Redesigning a nanobody against a Trichoderma ABM domain-containing protein

Target sequence: MSTSEAIHQCVFIYPKPDKLDQVRQIFKQLADAAQADEPGSLVWAVHERDISAGEPMIVVWEIYENAAARLAHRQNPVHVKLVRVLTEDGLFARPVEIMPLNHLAGSLGPGLKKV

Starting nanobody, numbered sequentially rather than by an antibody scheme: QVQLVESGGGLVQPGGSLRLSCAASGSDFSLAIMGWYRQAPGKQRELVAHIYVNGYTDYADSVKGRFTISRDNAKNTVYLQMNSLKPEDTAVYYCNELRVTDDDSDNPWGIGPDSWGQGTQVTVSS

Folding the sequences together gives this model.
């Protein structure tokens, strides 16, 4: 597998405060599906802003081994179903942001068991 | 432009069977998630079944074990085999195509807009 073909991105999600728990559960399900079904999703990790730091925000750190792997993620039935919920229910205070990234440096530490 | 043409609907008695077909044209069928939805009078359109690019299928609880979705990529056609039909299956059945895209422009989820057929009527009545 060539790391020069990997796709790196972060996705930023801004849930309305009264929808935060619903959005948390959706992204947990998406992460579980990626872990279960998507071997080409090398990193699919969901983090959230500390509530004391400002408005609710969730960030998903995503590394796909190649473009085909990202397409497979988008075709996952769990992704398709949950995206329909995410797009229909007025859950967000601001539009979702995708930030494409290029790997500059660094690696995962040897003690990391799950991402 | 994608066009979806359904056929195979009709009148059938309870316990009977029908096979719906949906022929797609105008695009690369191999990248599409295909589906069947239905709408009974006075109700919202509801999912019946999906068939995904990788061949996985997914059914509404009310039709599991009775309906089977399948696809023939060489013919750009999706099918719905409906067995053990009940009066509550009476509805207009719509073919649906949902494209998955790797284009990030304004689509953070990679899911394109749905395309819909005009529908075919299924009536289950004694």
């Amino acid at each position: 597998m060539s790391t020069s073909e990997a796709i790196h991105q972060c996705v930023f999600i801004y849930p309305k405060p009264d929808k935060l728990d619903q959005v948390r559960q959706i992204f947990k399900q998406l992460a579980d599906a990626a872990q279960a079904d998507e071997p080409g999703s090398l990193v699919w990790a969901v983090h959230e802003r500390d509530i004391s730091a400002g408005e609710p925000m969730i960030v998903v750190w995503e590394i796909y081994e190649n473009a085909a792997a990202r397409l497979a993620h988008r075709q996952n039935p769990v992704h398709v179903k949950l995206v329909r919920v995410l797009t229909e229910d007025g859950l967000f205070a601001r539009p979702v942001e995708i930030m494409p990234l290029n790997h500059l440096a660094g690696s995962l530490g040897p003690g990391l068991k799950k991402v | 432009q994608v066009q979806l043409v359904e056929s195979g609907g009709g009148l059938v008695q309870p316990g009977g069977s029908l096979r719906l077909s949906c022929a797609a044209s105008g695009s690369d069928f191999s990248l599409a998630i295909m589906g069947w939805y239905r709408q009974a009078p006075g109700k919202q359109r509801e999912l019946v079944a999906h068939i995904y690019v990788n061949g996985y299928t997914d059914y509404a609880d009310s039709v599991k074990g009775r309906f089977t979705i399948s696809r023939d990529n060489a013919k750009n056609t999706v099918y719905l085999q409906m067995n053990s039909l009940k009066p509550e299956d009476t509805a207009v059945y719509y073919c649906n195509e949902l494209r998955v895209t790797d284009d990030d422009s304004d689509n953070p989820w990679g899911i394109g807009p749905d395309s819909w057929g005009q529908g075919t009527q299924v009536t289950v009545s004694s």

All structures and binding outcomes here are computed, not measured.

Problem: Binder V53, in CDR2, rests against target Q75. Is there any binding benefit from V53P?

Solution: No predicted benefit, and no harm. Proline keeps the Q75 contact, so either small nonpolar residue seems adequate. The salt bridge from binder D58 to target K81 disappears. The starting design remains the running best.

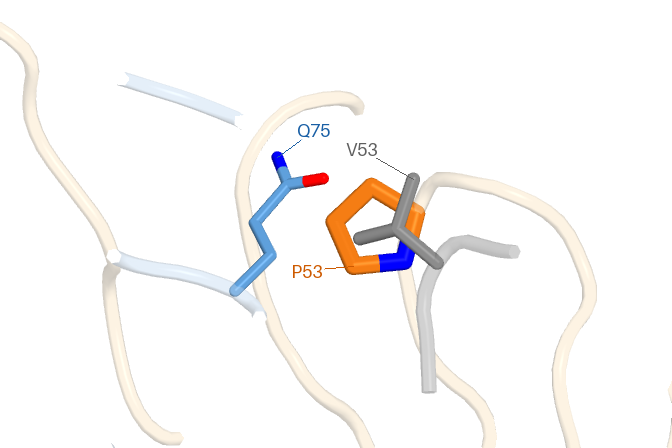
V53P beside target Q75, with the old side chain gray, the new one orange and target residues blue. Dashes in these pictures mark polar contacts in a single prediction; the text follows the consensus of the predictions, so the two can differ.

Problem: Binder Y52, in CDR2, lies against target P77 and V80. Is the Y52K mutant expected to keep, gain or lose binding?

Solution: It is likely to lose binding, and is dropped. The mutant cannot be placed reliably on the target. A flexible, charged lysine is probably a poor substitute for an aromatic ring on this nonpolar patch of helix.

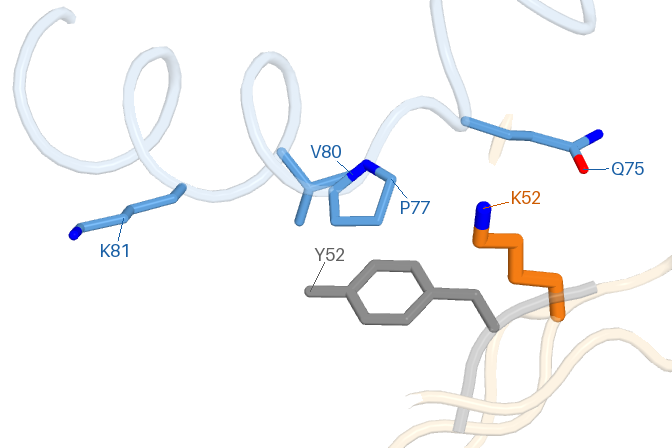
Y52K with target Q75, P77, V80 and K81.

Problem: Binder L31, in CDR1, has no lasting target contact, and V53 meets target Q75. In CDR3, D102 forms salt bridges with target R70 and R74 and a backbone hydrogen bond with R70. Binder W109 contacts target F27, V83, L86, F92 and V96, with a backbone hydrogen bond to H79. What consequence do L31R, V53P, D102E and W109L together have for binding?

Solution: Predicted binding becomes stronger, and this mutant becomes the running best. R31 reaches target L71 and makes a backbone hydrogen bond with Q75, which P53 still touches. E102 gives up the salt bridges, keeps the R70 hydrogen bond and meets L71. The smaller L109 retains only H79, V83 and V96.

Elsewhere, binder D104 gains contact with target I98, binder I111 with target V80, and binder P108 makes a backbone hydrogen bond to target R74. The loops may fit more closely, but no single replacement can take the credit.

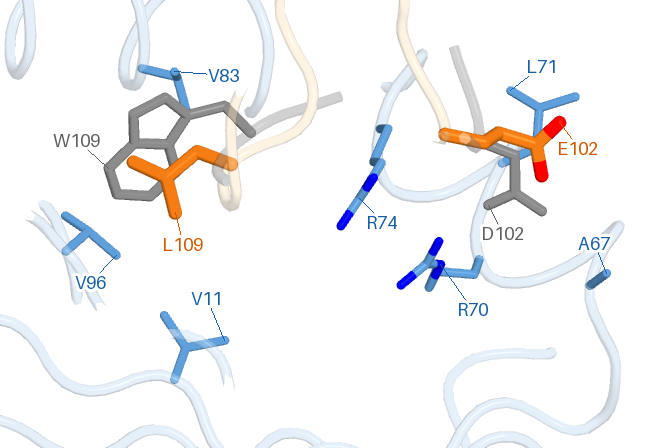
W109L and D102E with target V11, A67, R70, L71, R74, V83 and V96.

Problem: Binder H50, in CDR2, makes no consistent contact with the target. Does H50E weaken the interaction?

Solution: No, the interaction is predicted to tighten, and H50E is carried forward. E50 forms a salt bridge with target R84, while binder D114 loses its own. Binder Y56 also gains a hydrogen bond to target K81. The glutamate may be a better placed partner for the arginine's positive charge.

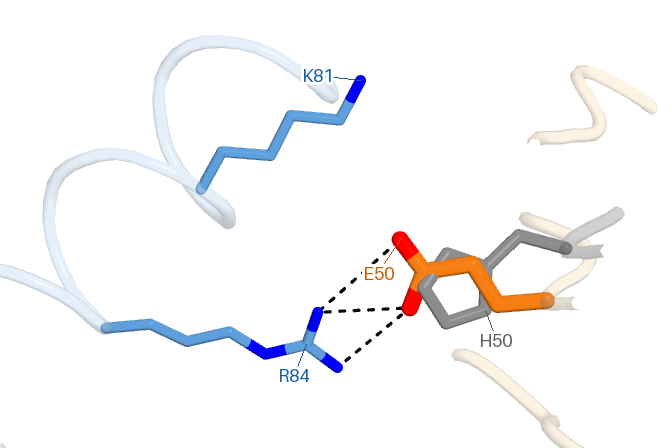
H50E with target K81 and R84.

Problem: Binder R99, in CDR3, has no regular partner on the target. Does R99G give better affinity than the running best has?

Solution: No, predicted affinity is poorer, so R99 stays. Glycine makes no steady contact either, and binder P108 loses its backbone hydrogen bond to target R74. Glycine's flexibility may loosen the loop.

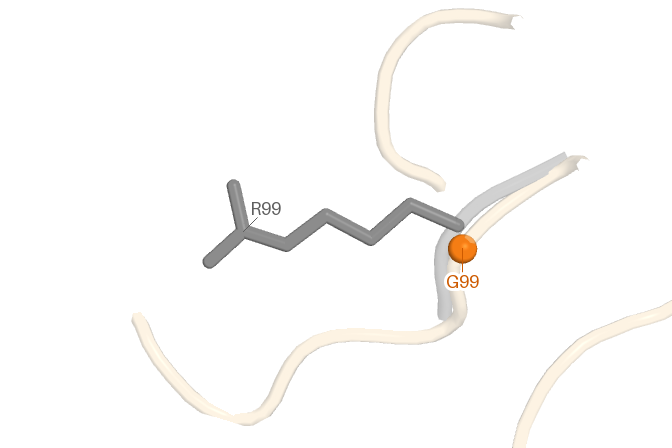
R99G, with no target residue near enough to draw.

Problem: Binder I33, in CDR1, touches target V80, and Y52 covers P77 and V80. In CDR3, binder L98 grazes target V80 and R84, while D104 pairs with target R70 and R74 and touches target I98. Is a mutant with I33V, Y52E, L98Q and D104W worth synthesizing for tighter binding?

Solution: No, it is predicted to bind far worse and is set aside. No dependable bound arrangement emerges. Losing the ring at 52 and the charge at 104 are plausible causes, but the effects cannot be separated.

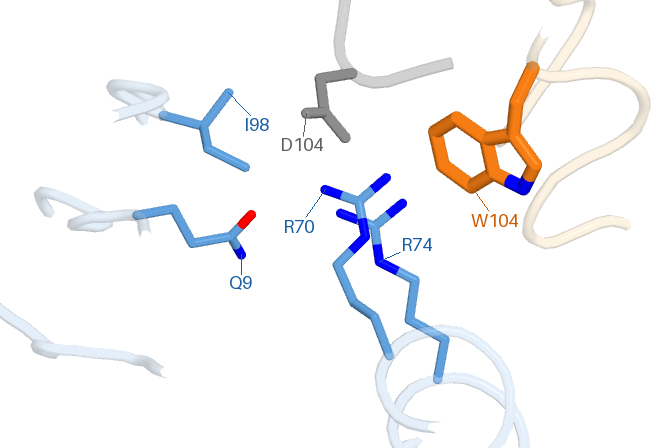
D104W with target Q9, R70, R74 and I98, the mutant laid onto the earlier design's pose.

Problem: Binder R31 engages target L71 and Q75, Y52 covers P77 and V80, and binder V100, in CDR3, rests on R74 and Q75. Binder P108 touches target V96 and I98 and has a backbone hydrogen bond with R74. Any binding benefit from R31N, Y52V, V100H and P108Q together?

Solution: None. The set is a large predicted liability and is discarded. Its position on the target is uncertain. Altering contact residues in all three loops probably removes too much support.

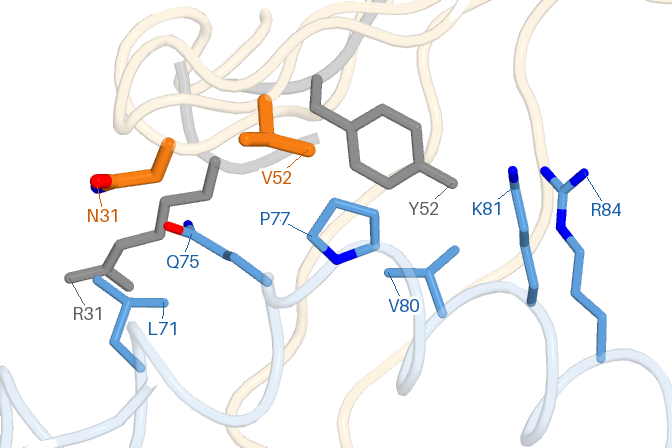
Y52V and R31N with target L71, Q75, P77, V80, K81 and R84.

Problem: Binder L98 only brushes target V80 and R84. Should we expect the L98T mutant to keep, gain or lose binding?

Solution: It is likely to gain binding, and becomes the running best. T98 forms a hydrogen bond with target R84, although binder Y56 loses its bond to K81. A small hydroxyl-bearing side chain appears to suit the arginine better than leucine does.

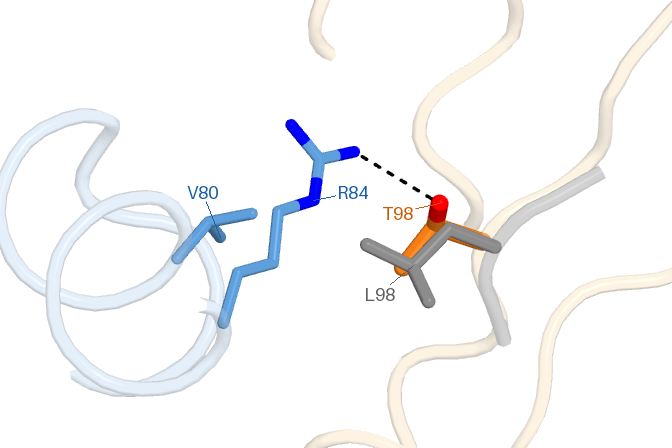
L98T with target V80 and R84.

Problem: Binder R99, now next to T98, still has no lasting target contact. What consequence does R99G have in this setting?

Solution: Predicted binding becomes weaker again, and R99 is retained. Glycine gains no partner, and this time no contact is lost elsewhere. The contacts do not explain the result, though an effect on loop shape is possible.

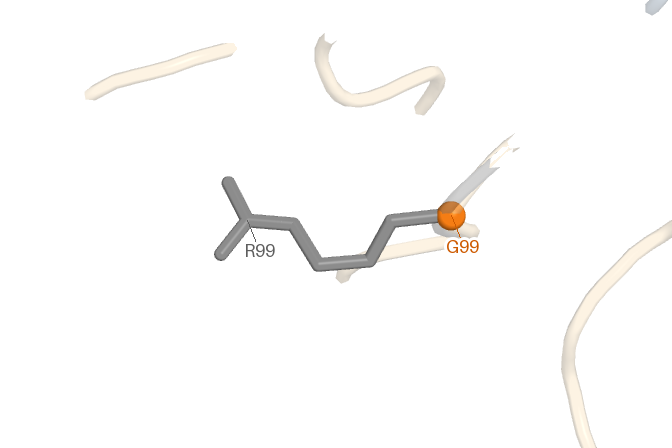
R99G, with no target residue within drawing range.

Problem: Binder D104 forms salt bridges with target R70 and R74 and lies against target I98. Does D104P weaken the interaction?

Solution: Yes, the modelled interaction weakens, so D104 stays. Proline preserves the I98 contact but loses the salt bridges. This suggests that negative charge matters beside these arginines, although proline also constrains the backbone.

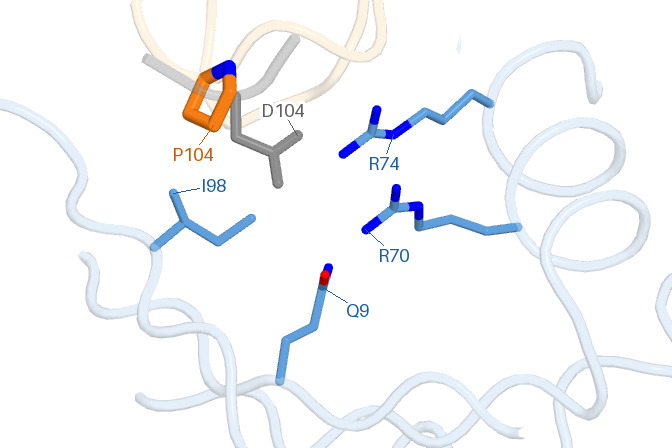
D104P with target Q9, R70, R74 and I98.

Problem: In CDR2, binder Y52 touches target P77 and V80, and Y56 touches P77. Binder D104 meets target R70, R74 and I98, and P108 meets target V96 and I98. Do Y52V, Y56N, D104S and P108K together improve affinity over the running best?

Solution: No, predicted affinity is far poorer, and none is kept. The mutant finds no convincing placement. It removes aromatic cover from P77, takes away an acid and puts a positive charge by a nonpolar strand, any of which might contribute.

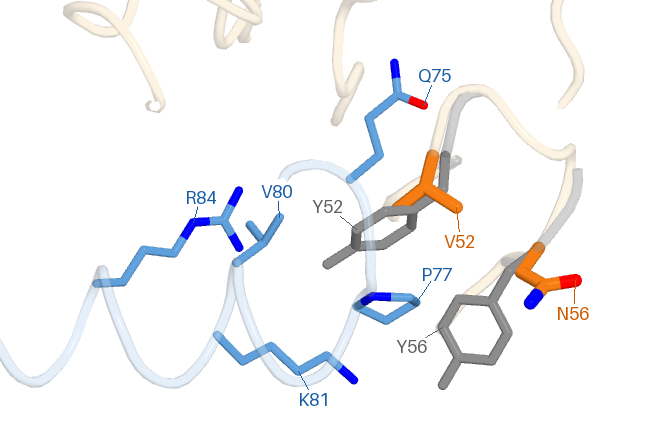
Y52V and Y56N with target Q75, P77, V80, K81 and R84, the mutant superposed on the earlier design's pose.

Problem: Binder R31 lies against target L71 and makes a backbone hydrogen bond with Q75. Is the R31A mutant worth synthesizing for tighter binding?

Solution: No, it is expected to bind worse, so R31 remains. Alanine loses L71 and the hydrogen bond, and only skims Q75. Arginine's reach seems useful here, even without a salt bridge.

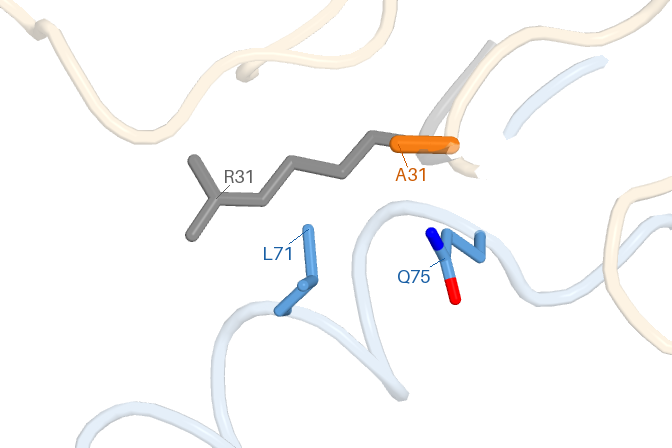
R31A with target L71 and Q75.

Problem: Binder D58, in CDR2, forms a salt bridge with target K81. Any binding benefit from D58L?

Solution: None. It is a large predicted liability, and D58 stays. Leucine finds no stable contact and cannot balance the lysine's charge. The V53P mutant lost this bridge without apparent cost, however, so the bridge alone may not explain the size of the drop.

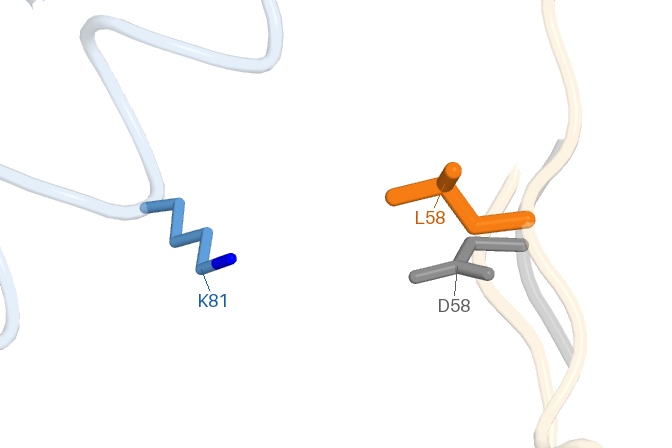
D58L with target K81.

Problem: Binder A32, in CDR1, has no persistent contact with the target. Is the A32N mutant expected to keep, gain or lose binding?

Solution: It is likely to gain binding, and becomes the running best. Asparagine has no persistent contact either, so the contacts offer no explanation. It might help position its neighbours, binder R31 and I33.

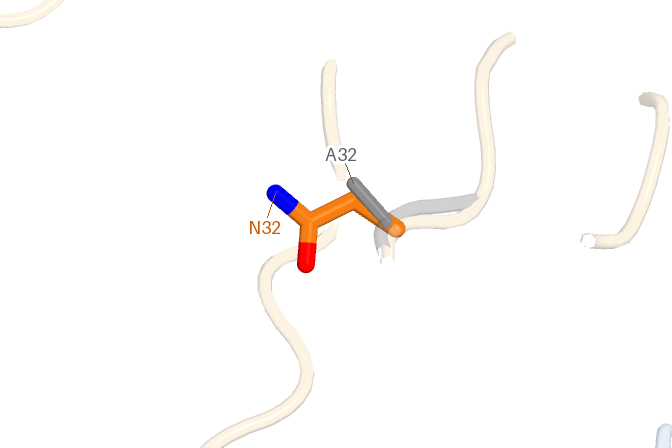
A32N, with no target residue close enough to show.

Problem: Binder E50 and T98 hold target R84 by a salt bridge and a hydrogen bond, respectively. Binder E102 meets target R70 and L71, and P108 meets target R74, V96 and I98. What consequence do E50H, T98L, E102D and P108G together have for binding?

Solution: Predicted binding becomes weaker, and the running best stands. H50 loses its partner, L98 merely leans on R84, and binder D114 resumes its salt bridge there. D102 keeps the R70 backbone bond but loses L71, while G108 only grazes target V83.

Binder D103 gains a backbone hydrogen bond to target R74, and D104 loses its R74 salt bridge while meeting target P100. Undoing H50E and L98T probably contributes to the loss, and CDR3 appears to shift as well.

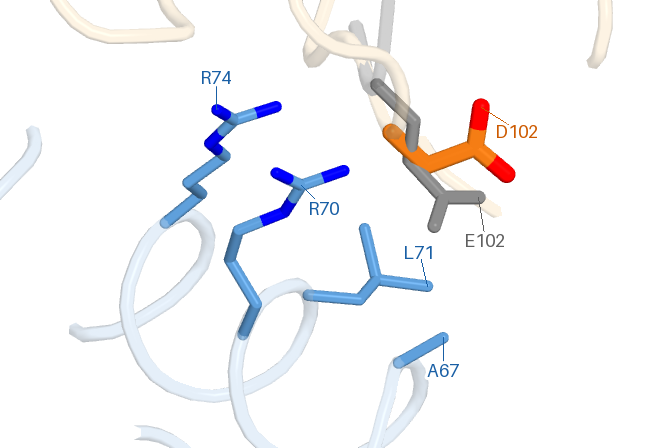
E102D with target A67, R70, L71 and R74.

Problem: Binder E102 has a backbone hydrogen bond with target R70 and rests against L71. Does E102Y weaken the interaction?

Solution: Yes, it is predicted to weaken it greatly, so E102 is kept. The mutant's binding position is unresolved. Aspartate and glutamate both fit here, suggesting that tyrosine is too bulky or that negative charge helps near the arginines even without a salt bridge.

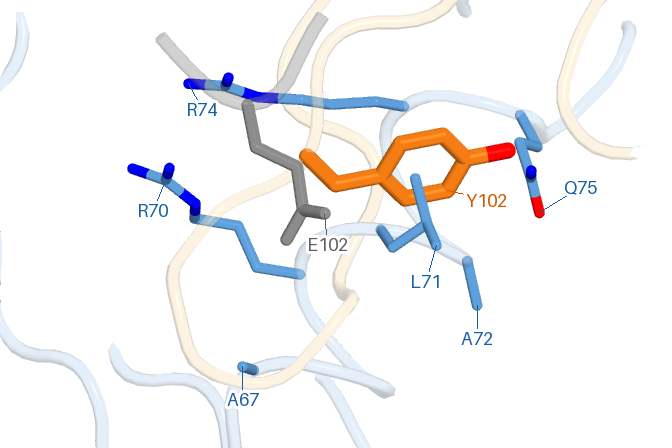
E102Y with target A67, R70, L71, A72, R74 and Q75, the mutant overlaid on the earlier design's pose.

Problem: Binder Y56 touches target P77, T98 hydrogen-bonds to R84, V100 rests on R74 and Q75, and D104 engages target R70, R74 and I98. Do Y56F, T98N, V100I and D104Q together give better affinity than the running best has?

Solution: No, predicted affinity is far poorer, and the mutant is dropped. F56, N98 and I100 preserve their predecessors' contacts, but Q104 loses the salt bridges and only brushes target R70 and I98. Binder P108 also loses its R74 backbone bond, and I111 its contact with target H79. The lost charge is a reasonable suspect given D104P, but this mutant does not isolate it.

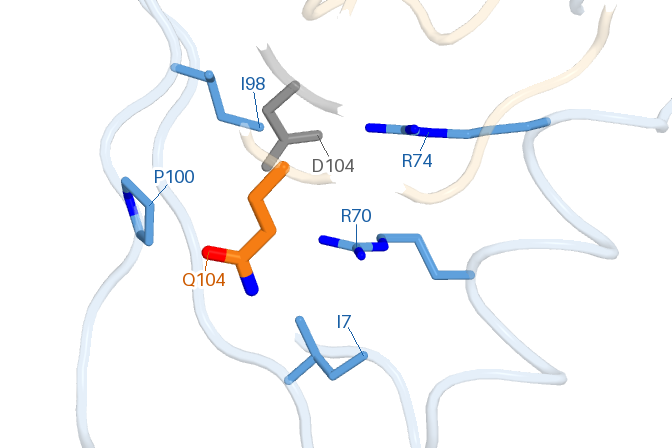
D104Q with target I7, R70, R74, I98 and P100.

The overall best design carries L31R, A32N, H50E, V53P, L98T, D102E and W109L. It is predicted to bind far better than the start, and its interface is modelled with confidence.

Final sequence: QVQLVESGGGLVQPGGSLRLSCAASGSDFSRNIMGWYRQAPGKQRELVAEIYPNGYTDYADSVKGRFTISRDNAKNTVYLQMNSLKPEDTAVYYCNETRVTEDDSDNPLGIGPDSWGQGTQVTVSS

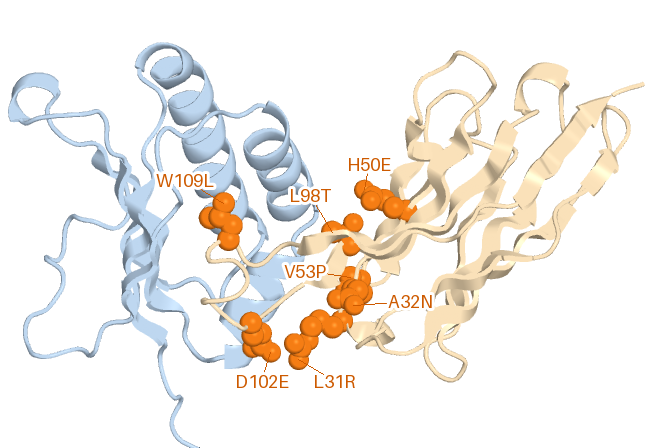
The whole final complex, with the target pale blue, the binder pale orange and side chains that differ from the start as orange spheres.

The predictions favor a binder that meets this target's basic residues with acids: D104 for target R70 and R74, D58 for K81, and E50 for R84, helped by the hydroxyl of binder T98. They also favor a long arginine at binder 31 for target L71 and Q75, and an acid at binder 102, beside target R70.

The nonpolar surface appears to want an aromatic residue at binder 52, over target P77 and V80. In the final model, binder I33, Y56, P108, L109 and I111 extend this cover along the helix and onto target V96 and I98, while P53, V100 and T101 meet target R74 or Q75. None of these supporting residues was shown individually to be essential.

The predictions argue against removing the ring at binder 52 or the charge at 58 or 104, shortening 31 to alanine, and placing tyrosine at 102. They also favor N32 over alanine and R99 over glycine, so a binder residue without target contacts should not be assumed free to change.